Target, a DUF493 domain-containing protein from Flavobacteriia: MSEENKNQEQKTEEFYIKLKEELNKVEEFPKDFTYKFILPTDNQKIAELKKVFDGARAQFQNRESKNGKYTSITAVIYALDADQVIHYYKKAGEIEGIIML

Starting binder, a nanobody: QLQLVESGGGLVQAGGSLRLSCTASGFALLMGWFRQGPGKEREFVASISGSRGTTYYADSVKGRFTISRDNAKNTLYLQMNSLKSEDTAVYYCAAWLPARSSDLNEPDYWGKGTRVTVSS

The site spans the target's helices (F15, Y16, L19, Y89), strands (K36, I38) and hydrophobic C-terminal tail (I98 to L101). Initially, binder F27 and S51 lie against the helices, L29 bridges target F15 and the tail, and binder Y56, W96 and L104 also meet the tail. Numbering is sequential along each chain and follows no antibody scheme.

All structures and binding effects are computed, not measured, and may be mistaken. Each mutant is made from the best binder so far, called the reference.

## Mutant 1

A to G at position 99 versus the starting design: predicted stronger. Alanine rests on target F33, whereas glycine only grazes it. Binder L29 gains target Y89, and binder S102 gains a backbone hydrogen bond to target K36. Removing the methyl group may let the loop settle more favorably. This mutant becomes the reference.

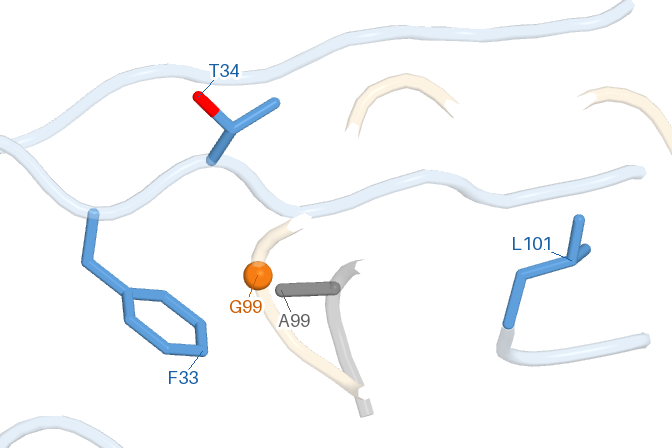
A to G at position 99, with the old residue gray, the new one orange, and target F33, T34 and L101 blue. Only one of the repeated predictions is pictured each time, with dashes for its possible hydrogen bonds; the text follows the consensus of the predictions, so the two can differ.

## Mutant 2

Expected effect on affinity of S to R at position 49 with L to P at position 104: strongly detrimental. In the reference, S49 has no stable target contact and L104 lies against target I38. The mutant cannot be placed reliably, so contacts cannot explain the loss, although proline may distort the loop.

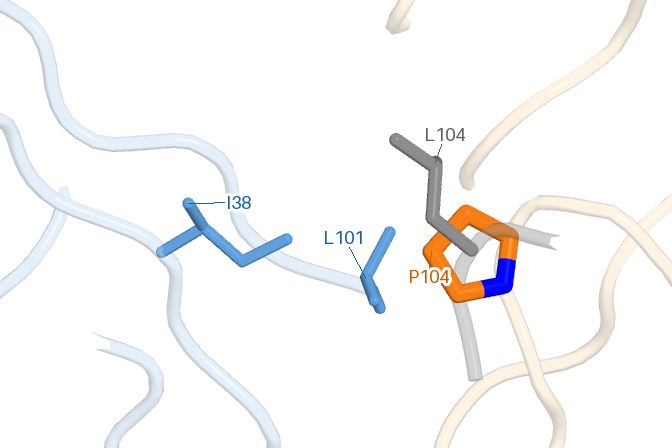
L to P at position 104, near target I38 and L101.

## Mutant 3

Per the model, G to F at position 99 with L to D at position 104 probably impairs recognition severely. Phenylalanine reaches target L19, E22, L23, F33 and Y89, while binder L29 loses Y89. Aspartate trades leucine's contact with target I38 for a backbone hydrogen bond to target K36. Added contacts need not mean a better fit.

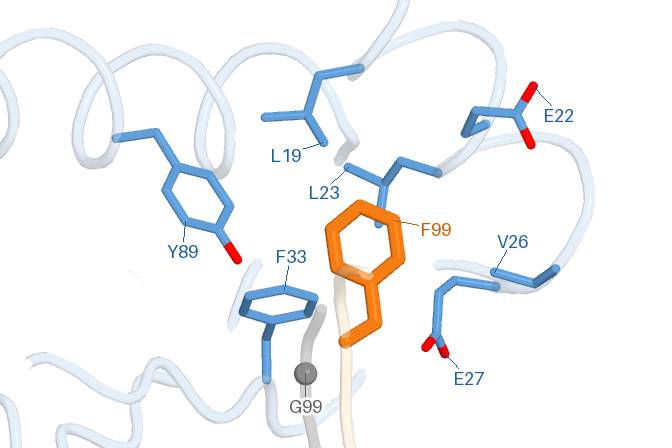
G to F at position 99, among target L19, E22, L23, F33 and Y89.

## Mutant 4

L to M at position 29 with S to L at position 51, versus the reference: predicted equivalent. Methionine adds target L19, and leucine adds target T12 and G93. A backbone hydrogen bond forms between binder G99 and target L101, while that between binder S102 and target K36 disappears. These changes may offset each other, and the reference stays.

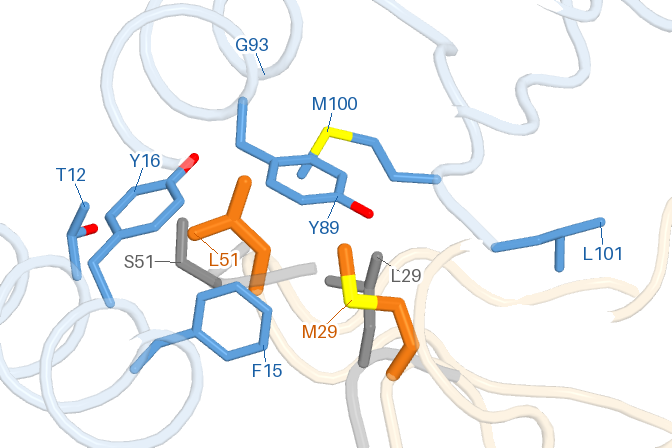
L to M at position 29 and S to L at position 51, with target T12, F15, Y16 and Y89.

## Mutant 5

Predicted effect on affinity of L to E at position 97: strongly detrimental. Both side chains merely brush target L101, so the contacts do not explain the result. The added charge may disturb the binder's own loop in this sequence context.

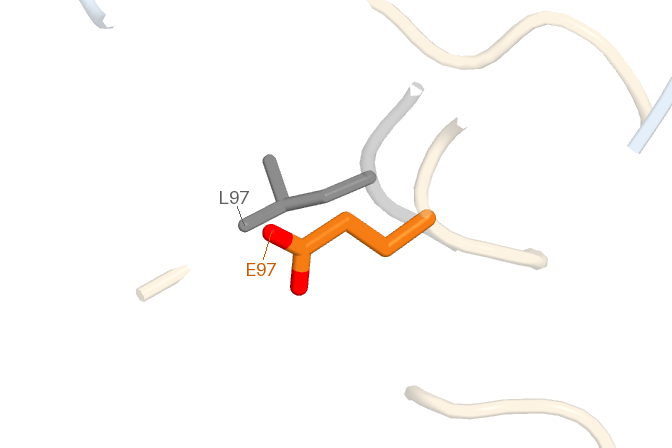
L to E at position 97, with no target residue close enough to draw.

## Mutant 6

By the model's account, R to K at position 52 with G to L at position 99 probably weakens recognition greatly. R52 only skims target Q8, G93 and E94, and G99 makes similarly light contact. No dependable arrangement emerges for the mutant. Given the earlier preference for glycine, bulk at position 99 is a plausible cause.

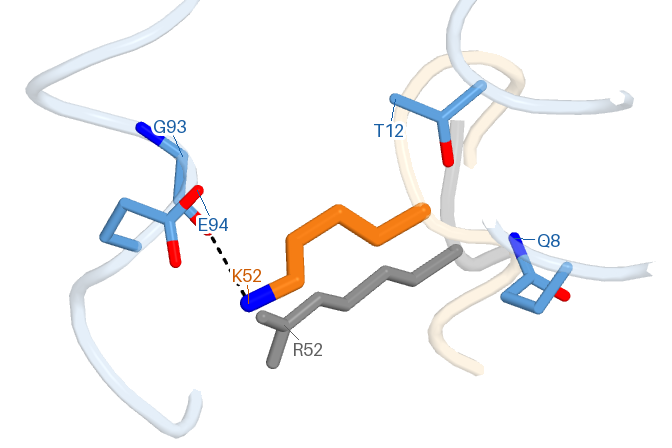
R to K at position 52, near target Q8, T12, G93 and E94.

## Mutant 7

R to Y at position 52 with G to P at position 99, against the reference: predicted much weaker. Tyrosine settles on target T12 and G93, and proline on target E27 and F33, where the old residues make only faint contacts. Binder L29, however, loses target M100. Proline's rigid backbone may shift the neighboring interface.

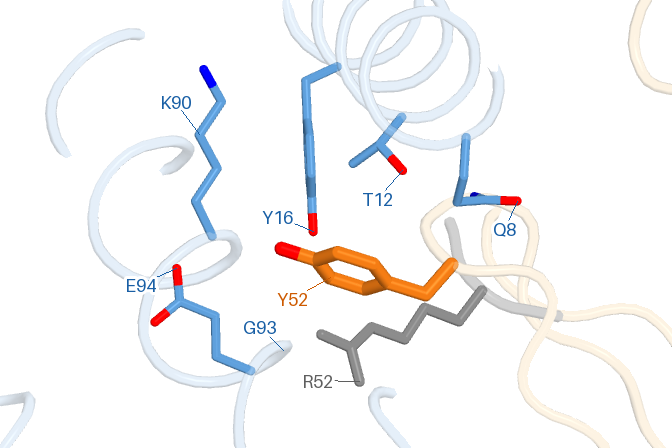
R to Y at position 52, beside target T12, Y16 and G93.

## Mutant 8

Modelled effect on affinity of S to L at position 51 with R to T at position 52: detrimental. Leucine keeps target F15 and Y16 and extends to Y89 and M100, while threonine meets target G93. Binder S102 loses its bond to target K36. Because L51 is tolerated in mutant 4, threonine or the pairing may be responsible.

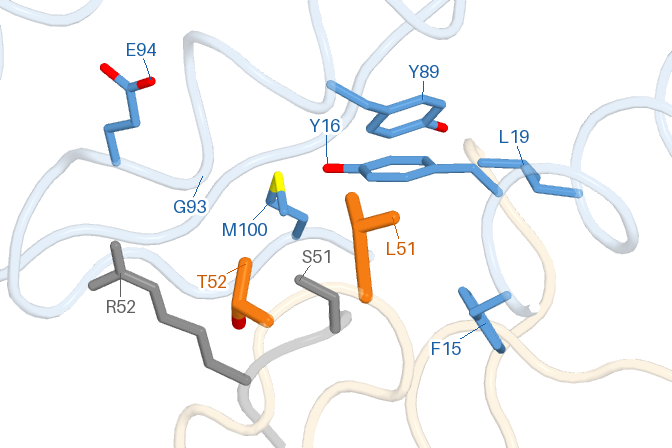
S to L at position 51 and R to T at position 52, with target F15, Y16, Y89, G93 and M100.

## Mutant 9

Per the model, L to F at position 29 with S to D at position 49 probably enhances recognition. Phenylalanine retains target F15, Y89, M100 and L101 and adds L19, while position 49 still lacks a stable contact. Binder G99 gains a backbone hydrogen bond with target L101, binder L104 gains target I99, and binder S102 loses its bond to target K36.

The ring plausibly fills the hydrophobic space between helices and tail better, although mutant 4 gains similar contacts without benefit. Both mutations enter the reference.

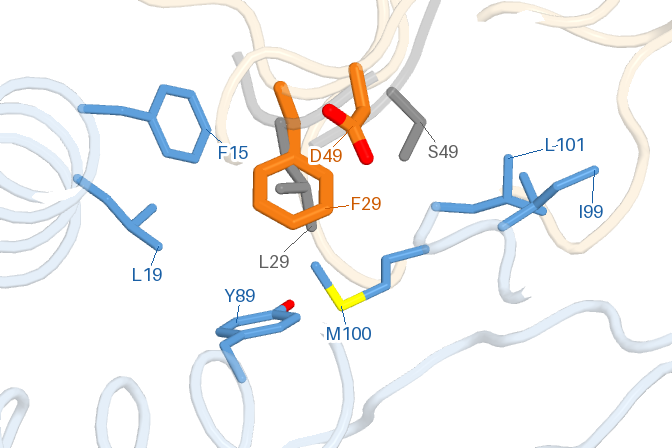
L to F at position 29 and S to D at position 49, with target F15, L19, Y89, M100 and L101.

## Mutant 10

S to A at position 51 with R to G at position 52, versus the new reference: predicted equivalent. Alanine preserves packing against target F15 and Y16 and a backbone hydrogen bond to T12, while glycine takes over the bond to target Q8. Binder N71 loses a backbone bond to target K18. The arginine appears dispensable, but neither mutation is kept.

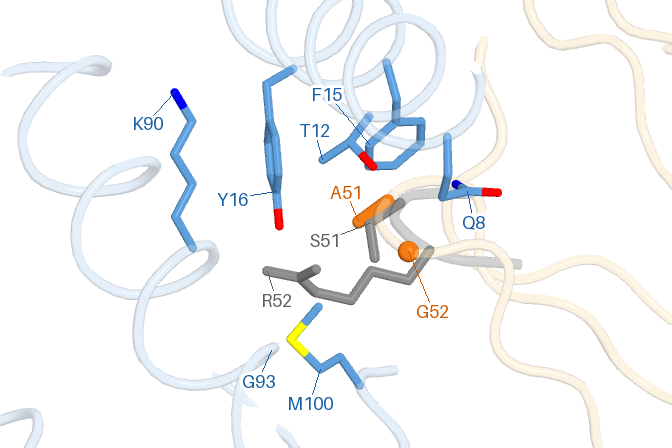
S to A at position 51 and R to G at position 52, near target Q8, T12, F15 and Y16.

## Mutant 11

Expected effect on affinity of F to L at position 29 with G to A at position 99: detrimental. Leucine gives up target L19, and alanine returns to target F33 without the backbone bond to L101. Binder P98 and L104 pick up target L19 and I38, respectively, which apparently does not compensate.

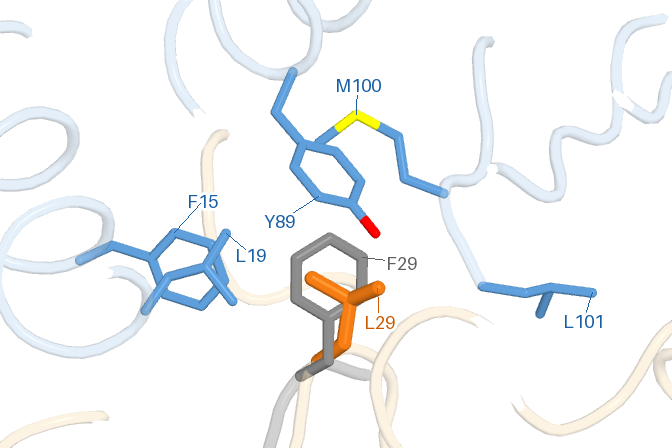
F to L at position 29, among target F15, L19, Y89, M100 and L101.

## Mutant 12

According to the model, A to W at position 28 with S to F at position 51 probably impairs recognition severely. Tryptophan, like alanine, only grazes target F15. Phenylalanine reaches target Y89 and M100 but forfeits the backbone bonds to Q8 and T12, and binder N71 loses its bond to target K18. The new ring may compete for space with binder F29.

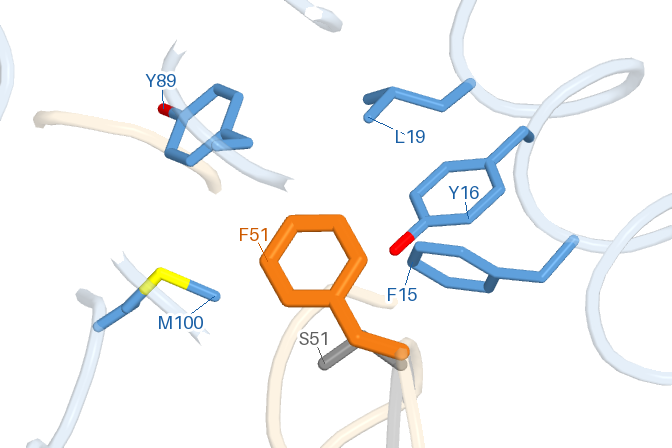
S to F at position 51, beside target F15, Y16, Y89 and M100.

## Mutant 13

L to I at position 30 with G to E at position 99, against the reference: predicted much weaker. Isoleucine sits more firmly on target L101. Glutamate contacts target F33 and T34 and forms a salt bridge with K31, but approaches the like-charged target E27 and loses the backbone bond to L101. Those costs may outweigh the salt bridge.

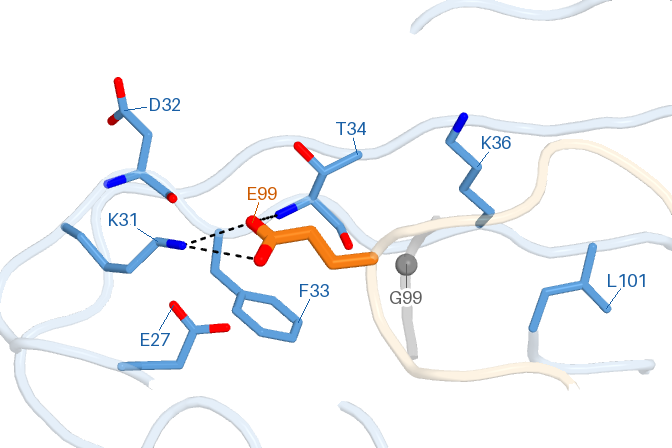
G to E at position 99, with target E27, K31, F33, T34 and L101.

## Mutant 14

Effect on affinity of S to A at position 51 with S to D at position 102: essentially none expected. Alanine keeps target T12, F15 and Y16 but loses the bond to Q8. Aspartate leaves target K36 for a salt bridge with R63 and a backbone bond to S72. The cost of stripping water from the charges may cancel their attraction. The reference is unchanged.

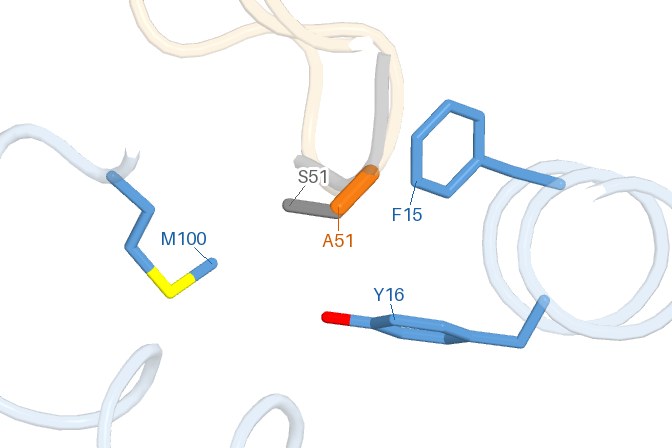
S to A at position 51, near target F15, Y16 and M100.

## Mutant 15

Per the model, L to E at position 97 with D to S at position 103 probably improves recognition. Both positions still only brush target L101, serine also skims target I38, and binder L30 now rests against L101.

E97 alone is strongly disfavored in mutant 5, so removing D103 may offset its negative charge. The reference has also acquired F29 and D49 since then, so serine's contribution is not isolated. Both mutations are carried forward.

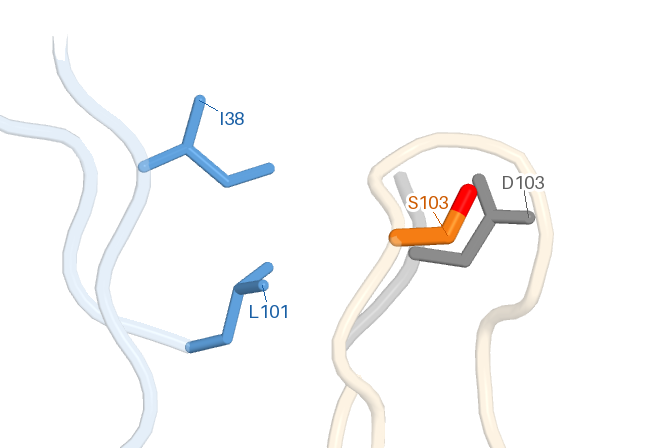
D to S at position 103, beside target I38 and L101.

## Mutant 16

G to Y at position 99 versus the reference: predicted much weaker. Tyrosine lies on target F33, and the backbone bond to target L101 is lost. Binder S51 also loses its bond to target Q8, and binder Y56 parts from target Y70. This single mutation suggests that bulk here unsettles distant parts of the interface.

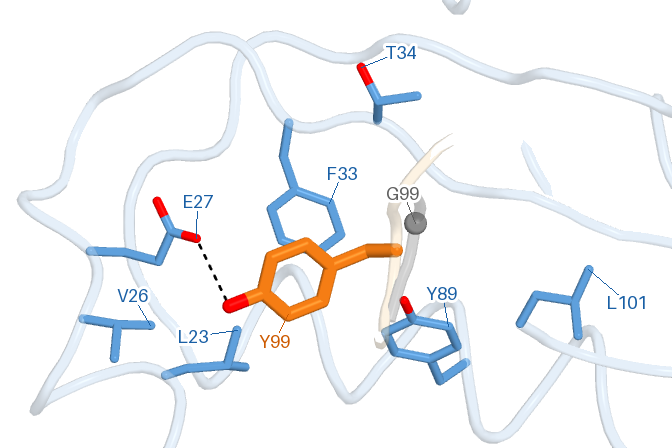
G to Y at position 99, among target L23, E27, F33, Y89 and L101.

## Final design and target preferences

The best design is mutant 15: QLQLVESGGGLVQAGGSLRLSCTASGFAFLMGWFRQGPGKEREFVASIDGSRGTTYYADSVKGRFTISRDNAKNTLYLQMNSLKSEDTAVYYCAAWEPGRSSSLNEPDYWGKGTRVTVSS

It differs from the start by F29, D49, E97, G99 and S103, and is predicted to bind far more strongly, with a confidently modelled interface.

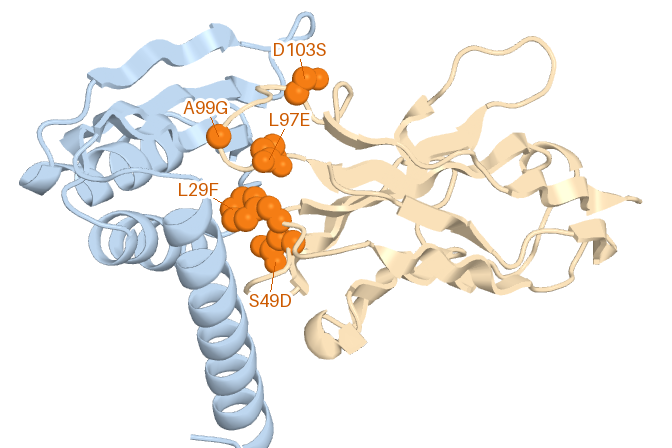
The final complex, with the target pale blue, the binder pale orange and side chains that differ from the start as orange spheres.

The predictions favor aromatic and aliphatic side chains over the target's helices and tail. Binder F27 covers target F15, K18, L19 and E22, and binder F29 links the helices to target M100 and L101. Binder L30 and W96 meet target L101, while binder Y56 and L104 meet target I99. Hydrogen bonds join binder Y56 to target Y70 and binder S102 to target K36.

The clearest preference is for glycine at binder position 99, whose backbone bonds to target L101; every mutant replacing it fares worse. Position 51 suits a small residue such as serine or alanine, with leucine tolerated in one pairing. The predictions argue against E97 with D103 retained and, less certainly because the mutations are paired, against an aromatic residue at position 51 or the loss of L104.